# Side-chain substitutions in an antibody Fv against ribosomal protein uS11

The target is small ribosomal subunit protein uS11 from Candidatus Hepatoplasma crinochetorum.

Target sequence: MAQAKKVTKRKKVKKNIPSAIANIHSTFNNTIITITDAKGDTICWSSAGAIGFKGAKKSTPYAAQLVAQAVTKSAIDNGVKTISIRIKGVGPGKDSALRQFQASNIEVSDIKNVTPIPHNGVKKPKKFRRR

Starting Fv, heavy and light variable domains: VH: QVQLVQSGAEVKKPGSSVKVSCKASGYNFNFKATHWVRQAPGQGLEWIGYIVPIISHTEYNQKFKDKATITADESTNTAYMELSSLRSEDTAVYYCARQDEAFDYWGQGTLVTVSS VL: DIQMTQSPSTLSASVGDRVTITCSASSSISELHWYQQKPGKAPKLLIYTVSNLESGVPARFSGSGSGTEFTLTISSLQPDDFATYYCHQDDEEPWTFGQGTKVEVK

The predicted pose of the binder on its target:
């Protein structure tokens, strides 16, 4: 077994959620990844825009790789050991995000490509936040 | 609620280094890009670079790639920028800023004065 | 690099005036923002992505434009609006600001 599948020791685990679902939503303009528990409650999420990419760079495979890296680290910090991956969309970042999860120190239990139909779990834009 | 608090003003000699801090509160610091922007006295704004703390991802304006080093400490919600080989033209107010759609929250600024 | 040029550099105006500031980009962009800065203070976001008003910013501020030409408009200048205004593009790195437009009391 590859060393990369082993969960490394961490100083802090906010939640003890051994299994989670990674939802990859890849469009021609962006990649959004949401990690949820089995009940569908969000553990963490990120997007190409959230990690600082702008314009044409948001749609790159590299941006998608970094989004996947960011949410994987947060999932591990919350005690996640295993993820199931759900892929939606036709954008260029989906394969890169998937490869990043598979190369990470987290176990991937299954991978499903779903049709590009909006899910109820799509997060609202940040501009609805109170300030 | 969202707040960025920077370290105090610094007076430095040419050739030395300075490390400016930016402590964030009221939001998920680790997932947000924190930018550094400078403003020389009486001048406009100049983008330096940013960090996304959770993965230590940085991008730099090429002009500053050999001048500035941007880091972050996730445990203290603090971003840092170290400026090396200081020269008099590095005298400026240095701001940190959070990126949302744009720079929606800014630190109060840190004046770095480089004098012989 | 994309150069951002603001016009005018300085503008004298009275309370109640309609103020228009322009920002020209050296190549076409779609990500442009406007900031207000008062002496001794950090910039404050007014308008993001050309025309969207930031929360808490008075409705007298508006933004418009496309391609290489963008405007910030203050429909009726108030005492609190005497400040320096910057446009900012983050469409292409390095991200660049206009040189600023100072709006001062006539």
């Amino acid at each position: 077994m590859a060393q990369a599948k082993k969960v490394t020791k961490r100083k802090k685990v906010k939640k003890n959620i051994p299994s989670a679902i990674a939802n990859i939503h890849s469009t021609f303009n962006n990649t959004i990844i949401t990690i949820t528990d089995a009940k569908g409650d969000t553990i963490c999420w990120s997007s190409a825009g959230a990690i600082g990419f702008k314009g044409a760079k948001k749609s790159t495979p590299y941006a998608a790789q970094l989004v996947a890296q960011a949410v994987t680290k947060s999932a591990i910090d919350n005690g996640v050991k295993t993820i199931s991956i759900r892929i939606k969309g036709v954008g260029p970042g989906k394969d890169s995000a998937l490869r990043q999860f598979q190369a990470s120190n987290i176990e991937v239990s299954d991978i499903k490509n779903v049709t590009p139909i909006p899910h109820n779990g799509v997060k609202k834009p940040k501009k609805f936040r109170r300030r | 609620q969202v707040q960025l608090v920077q370290s105090g003003a610094e007076v430095k000699k040419p050739g030395s280094s300075v490390k400016v801090s930016c402590k964030a509160s009221g939001y998920n610091f680790n997932f947000k890009a924190t930018h550094w922007v400078r403003q020389a006295p009486g001048q406009g704004l100049e983008w330096i670079g940013y960090i996304v703390p959770i993965i230590s991802h940085t991008e730099y304006n090429q002009k500053f790639k050999d001048k500035a080093t941007i880091t972050a400490d996730e445990s203290t919600n603090t971003a840092y920028m170290e400026l090396s080989s200081l020269r008099s033209e590095d005298t400026a107010v240095y701001y940190c800023a959070r990126q949302d759609e744009a720079f929606d929250y800014w630190g109060q600024g840190t004046l770095v004065t480089v004098s012989s | 690099d994309i150069q951002m040029t603001q016009s005018p550099s300085t503008l004298s105006a009275s309370v109640g005036d309609r103020v228009t500031i322009t920002c020209s980009a050296s190549s076409s962009i779609s990500e442009l923002h406007w900031y207000q800065q008062k002496p001794g203070k950090a910039p404050k976001l007014l308008i993001y992505t050309v025309s969207n008003l930031e929360s808490g910013v008075p409705a007298r501020f508006s933004g418009s434009g496309s391609g290489t030409e963008f405007t910030l408009t203050i429909s009726s200048l108030q005492p609190d609006d005497f400040a320096t205004y910057y446009c900012h593009q983050d469409d292409e790195e390095p991200w660049t600001f206009g040189q600023g437009t100072k709006v001062e009391v006539k």

Residues are numbered sequentially along each chain, not by an antibody scheme. Antibody residues are labelled heavy or light, and all others belong to the target. Every structure and binding effect described here is computed, not measured.

The site combines a largely nonpolar helical surface, including Ile51, Leu66 and Ala70, with a loop from Gly52 to Gly55 and the nearby Lys57. Heavy CDR-H1 and CDR-H2 cover the helices, while CDR-H3 and light CDR-L3 meet Lys54 in the loop. Each design is compared with the parent sequence, the best one so far.

## Design 1: heavy Phe31Asn/Val52Arg/Asp100Tyr

Heavy Phe31Asn/Val52Arg/Asp100Tyr is predicted to be severely damaging. In the parent, heavy Phe31 lies against Ser46, Ala70 and Ser74, heavy Val52 meets Ile51, and heavy Asp100 only grazes Lys54. The variant has no reliable placement on the target. Putting polar groups at two nonpolar contacts is a plausible cause, though the substitutions cannot be separated.

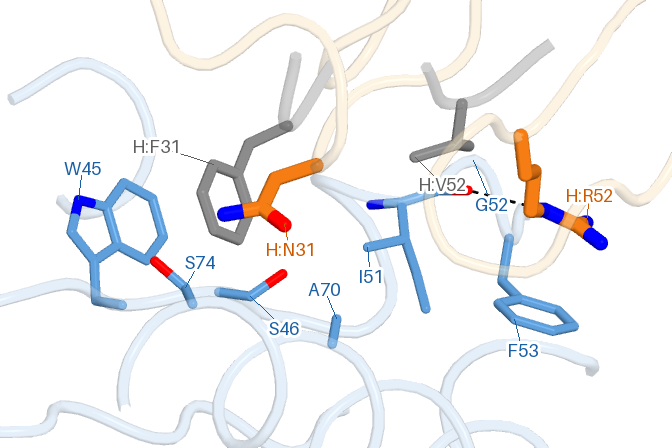
Heavy Phe31Asn/Val52Arg near Ser46, Ile51, Ala70 and Ser74, with old side chains gray, new ones orange and target residues blue. Only one of the repeated predictions is pictured each time, with dashes for its possible hydrogen bonds; some don't hold up in repeat predictions, and the text doesn't count them.

## Design 2: heavy Phe31Arg/Ile55Phe and light Tyr48Thr

With heavy Phe31Arg/Ile55Phe and light Tyr48Thr, the Fv is a far poorer predicted binder. Its position becomes uncertain. Arginine brings positive charge toward a helix that already carries Lys73, and phenylalanine may be too bulky where heavy Ile55 fits against Leu66, Gln69 and Ala70. Light Tyr48, in the framework, has no persistent target contact to lose.

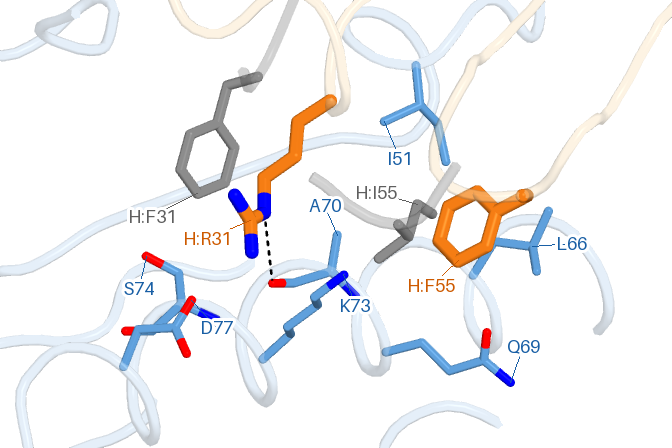
Heavy Phe31Arg/Ile55Phe beside Leu66, Gln69, Ala70 and Ser74.

## Design 3: heavy Phe31Glu/His57Met

Heavy Phe31Glu/His57Met underperforms badly in silico. No dependable complex emerges. Glutamate would put a carboxylate on the small residues that the heavy Phe31 ring covers, and burying charge is costly. Methionine could in principle keep the contact of heavy His57 with Leu66, so position 31 is the likelier culprit.

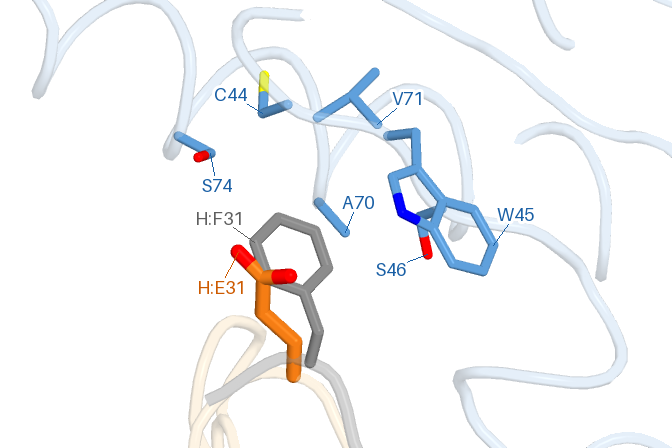
Heavy Phe31Glu with Ser46, Ala70, Val71 and Ser74.

## Design 4: heavy Ile54Leu and light Asp91Gln

Combining heavy Ile54Leu with light Asp91Gln is predicted to make binding much weaker. In the parent, heavy Ile54 rests on Ala70, Lys73 and Ser74 and shares a backbone hydrogen bond with Lys73, while light Asp91 brushes Lys54 and Gly55. The variant cannot be positioned with confidence. Leucine's different branching or the lost negative charge could matter, but the contacts do not explain so large a drop.

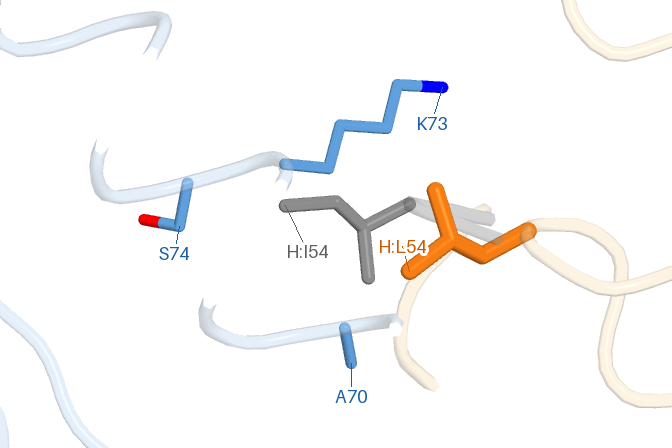
Heavy Ile54Leu next to Ala70, Lys73 and Ser74.

## Design 5: heavy Tyr50Thr and light Asp90Gln/Asp91Tyr

Heavy Tyr50Thr with light Asp90Gln/Asp91Tyr gives a much poorer predicted binder. Its binding mode is unresolved. Glutamine cannot reproduce the salt bridge from light Asp90 to Lys54, and the neighbouring acid disappears too. Threonine is also probably too short to cover Gly52 as the heavy Tyr50 ring does.

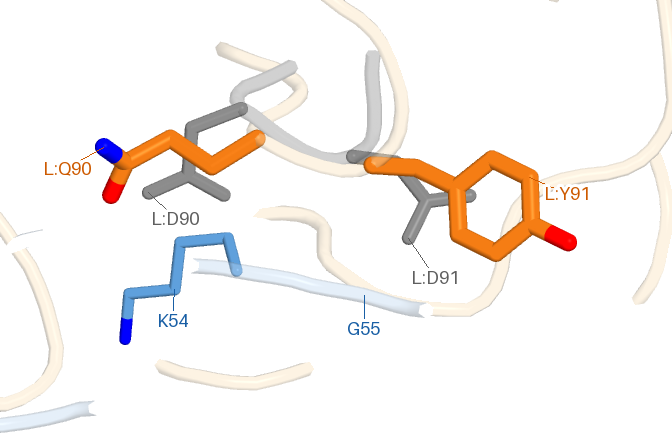
Light Asp90Gln/Asp91Tyr near Lys54 and Gly55.

## Design 6: heavy Val52Lys/Arg98Gln and light Tyr48Asp

For heavy Val52Lys/Arg98Gln and light Tyr48Asp, the predicted damage is severe. The Fv finds no convincing orientation. Only heavy Val52 has a steady target contact among these residues, and a long, charged lysine seems a poor partner for Ile51. The other substitutions might act indirectly by disturbing the antibody's loops.

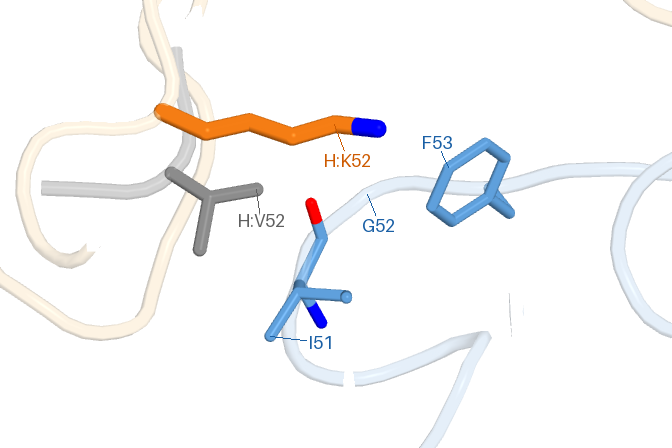
Heavy Val52Lys alongside Ile51, Gly52 and Phe53.

## Design 7: heavy Ile55Glu/His57Trp and light Trp95Gln

The Fv carrying heavy Ile55Glu/His57Trp and light Trp95Gln strongly underperforms its parent in silico. Its contacts cannot be read reliably. Glutamate replaces a hydrophobic group beside Leu66 and Ala70, and glutamine removes the light Trp95 ring that lies against Lys54. Either could mask whatever a larger ring does at heavy position 57.

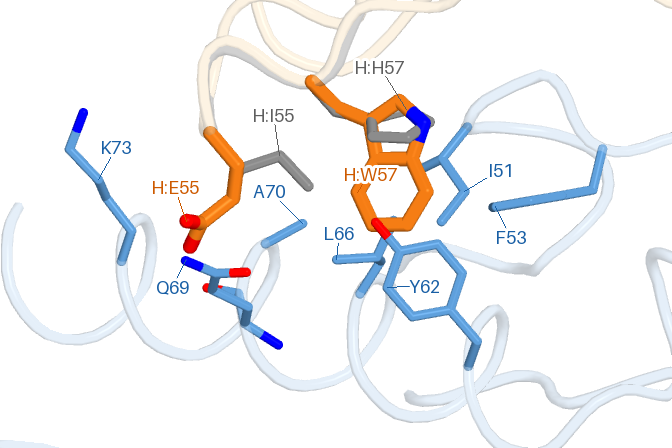
Heavy Ile55Glu/His57Trp, laid onto the parent's pose, near Phe53, Tyr62, Leu66 and Ala70.

## Design 8: heavy Tyr50Trp and light Glu93Leu

Heavy Tyr50Trp with light Glu93Leu is predicted to be tolerated, with binding about unchanged. Tryptophan keeps the contact with Gly52 and extends to Phe53, whereas leucine gives up the salt bridge to Lys57 and gains no lasting contact. A gain and a loss may cancel, or both may be minor. The starting Fv remains the parent sequence.

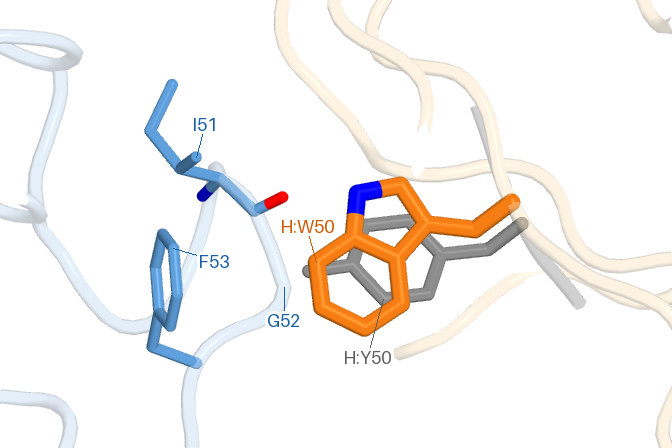
Heavy Tyr50Trp beside Ile51, Gly52 and Phe53.

## Design 9: heavy Phe31Ile and light Asp90Gly

Heavy Phe31Ile plus light Asp90Gly is predicted to bind far more weakly. The complex is no longer well defined. Isoleucine is hydrophobic but lacks the broad face that heavy Phe31 presents to Ser46, Ala70 and Ser74. Glycine also removes a salt bridge to Lys54, so this design cannot show whether position 31 needs a ring.

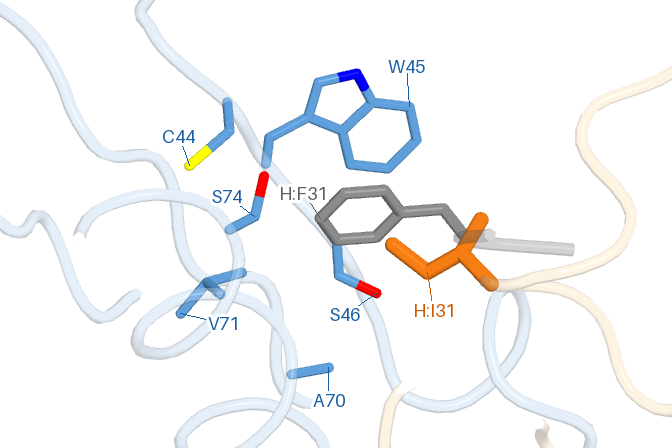
Heavy Phe31Ile with Ser46, Ala70, Val71 and Ser74.

## Design 10: heavy His57Tyr and light Leu32Val

Heavy His57Tyr with light Leu32Val outperforms the parent in silico. Histidine reaches only Leu66, but the longer tyrosine also meets Phe53 and Tyr62, joining a cluster of aromatic and aliphatic side chains. Light position 32 makes no steady target contact in either form. Tyrosine is therefore the likelier source of the gain, although it is not tested alone. Both substitutions enter the parent sequence.

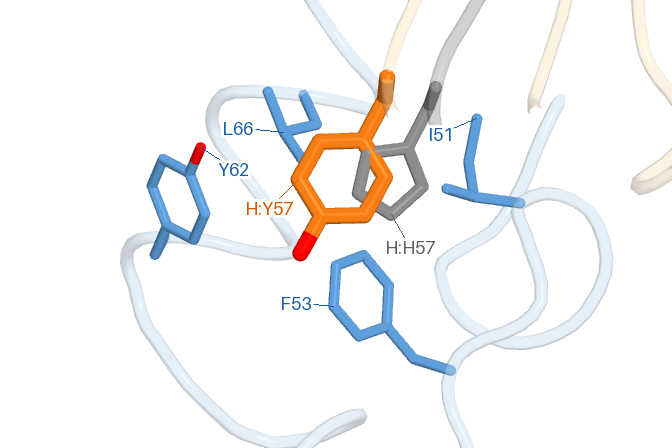
Heavy His57Tyr among Phe53, Tyr62 and Leu66.

## Design 11: heavy Val52Leu/Gln99Thr

Against the new parent, heavy Val52Leu/Gln99Thr is predicted to be highly damaging. No trustworthy arrangement is found. Leucine keeps heavy position 52 nonpolar but may crowd Ile51, and threonine may fall short of Gly52, which heavy Gln99 touches. The parent is kept.

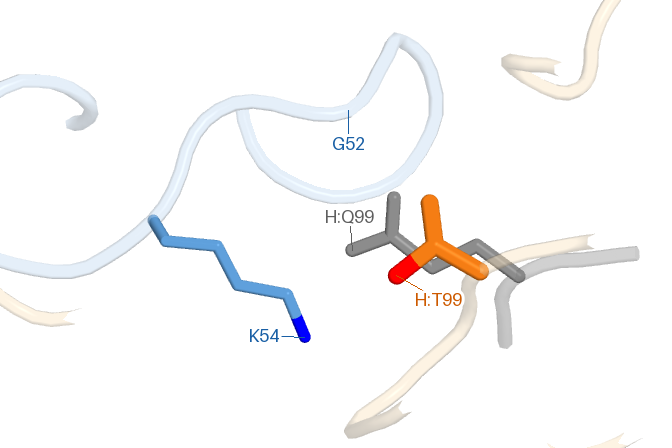
Heavy Gln99Thr near Gly52 and Lys54.

## Design 12: heavy Lys32Arg/Gln99Ile and light Glu54Gln

Heavy Lys32Arg/Gln99Ile with light Glu54Gln is predicted to bind more tightly. Heavy Ile99 retains Gly52 and adds Lys54, whose long hydrocarbon stem can suit a nonpolar neighbour. Heavy Arg32 skims Ala50 and Ile51, where lysine skims only Ala50, and light position 54 stays without a steady contact.

Unchanged residues gain as well. Heavy Ala33 forms a backbone-to-backbone hydrogen bond with Ile51, and heavy Tyr50 meets Phe53 and hydrogen-bonds to Lys57. This suggests closer seating against the loop, though no single substitution can be credited. All three join the parent sequence.

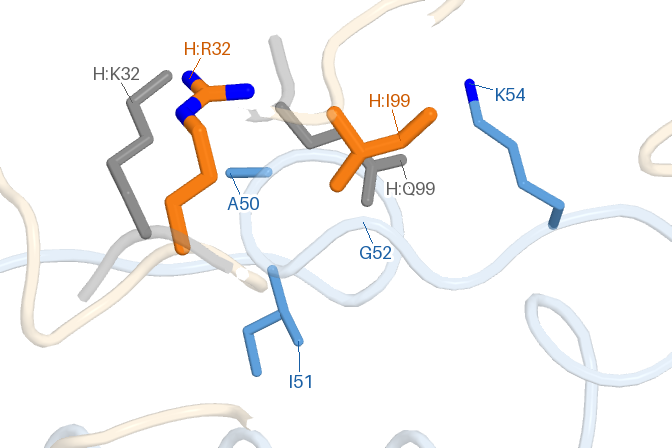
Heavy Gln99Ile/Lys32Arg with Ala50, Ile51, Gly52 and Lys54.

## Design 13: heavy Asp100Asn and light Glu93Phe

Heavy Asp100Asn and light Glu93Phe together make a far poorer predicted binder. In the parent, heavy Asp100 has a backbone hydrogen bond with Lys54, and light Glu93 pairs with Lys57. The variant's placement is uncertain. Design 8 tolerates losing that salt bridge, so removing two acids at once, or adding phenylalanine's bulk, may be the problem here. The parent stands.

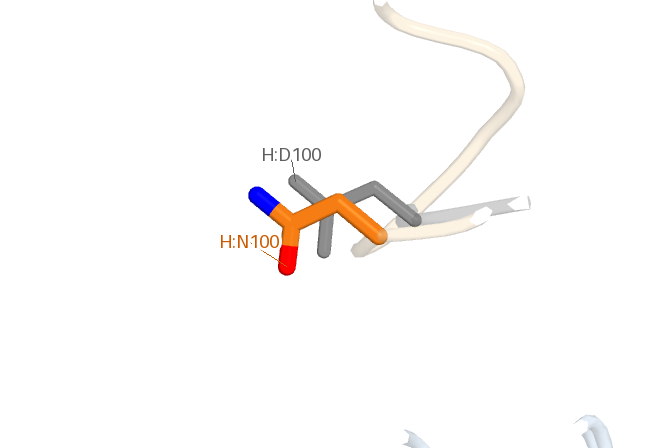
Heavy Asp100Asn, with no target residue close enough to be drawn.

## Design 14: heavy Ile99Thr/Glu101Asp

Heavy Ile99Thr/Glu101Asp underperforms by a wide margin in silico. Threonine hydrogen-bonds to Lys54 but loses isoleucine's packing against Gly52 and Lys54, while aspartate keeps the backbone hydrogen bond to Lys54. Farther away, heavy Tyr50 loses Phe53, and both heavy Tyr50 and heavy Tyr57 lose hydrogen bonds to Lys57. The shorter side chains may let the loop sit differently, at a cost the new bond does not repay. Neither is kept.

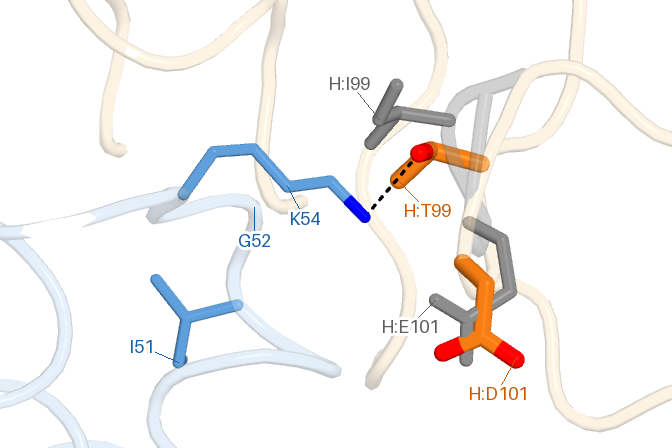
Heavy Ile99Thr/Glu101Asp beside Ile51, Gly52 and Lys54.

## The resulting Fv

Design 12 is the best overall, carrying heavy Lys32Arg/His57Tyr/Gln99Ile and light Leu32Val/Glu54Gln. It is a far better predicted binder than the starting Fv, and its interface is modelled with confidence.

Final sequence: VH: QVQLVQSGAEVKKPGSSVKVSCKASGYNFNFRATHWVRQAPGQGLEWIGYIVPIISYTEYNQKFKDKATITADESTNTAYMELSSLRSEDTAVYYCARIDEAFDYWGQGTLVTVSS VL: DIQMTQSPSTLSASVGDRVTITCSASSSISEVHWYQQKPGKAPKLLIYTVSNLQSGVPARFSGSGSGTEFTLTISSLQPDDFATYYCHQDDEEPWTFGQGTKVEVK

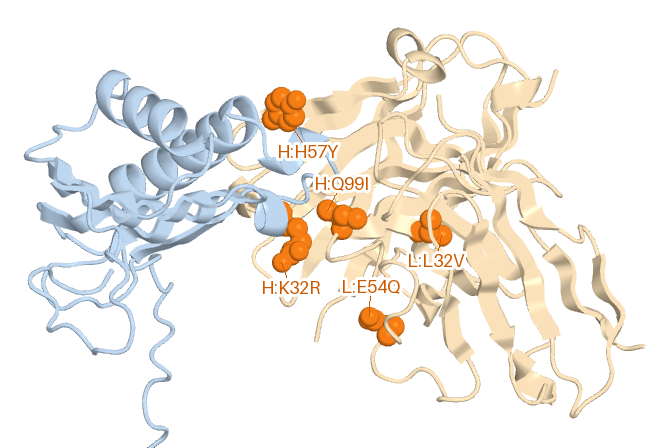
The final complex, with the target pale blue, the Fv pale orange and side chains that differ from the start as orange spheres.

## What this target wants from a binder

On the helices, the predictions favor close-fitting hydrophobic side chains: heavy Phe31 over Ala70, Val71 and Ser74, heavy Val52 against Ile51, and heavy Ile54 and Ile55 along the stretch from Leu66 to Lys73. Around Phe53 they favor aromatic rings at heavy positions 50 and 57, where tyrosines can also hydrogen-bond to Lys57.

At Lys54, the favored arrangement combines packing from heavy Ile99, light Asp90 and light Trp95 with backbone hydrogen bonds involving heavy Asp100 and Glu101. Acids complete the interface, with heavy Glu59 and light Glu93 pairing with Lys57, and heavy Glu74 with Lys73.

The predictions argue against charge at heavy positions 31, 52 and 55, threonine at heavy 99, and stripping acids from around Lys54. Even conservative hydrophobic swaps on the helices warrant caution. Because every design changes several residues, these preferences are inferences from combinations.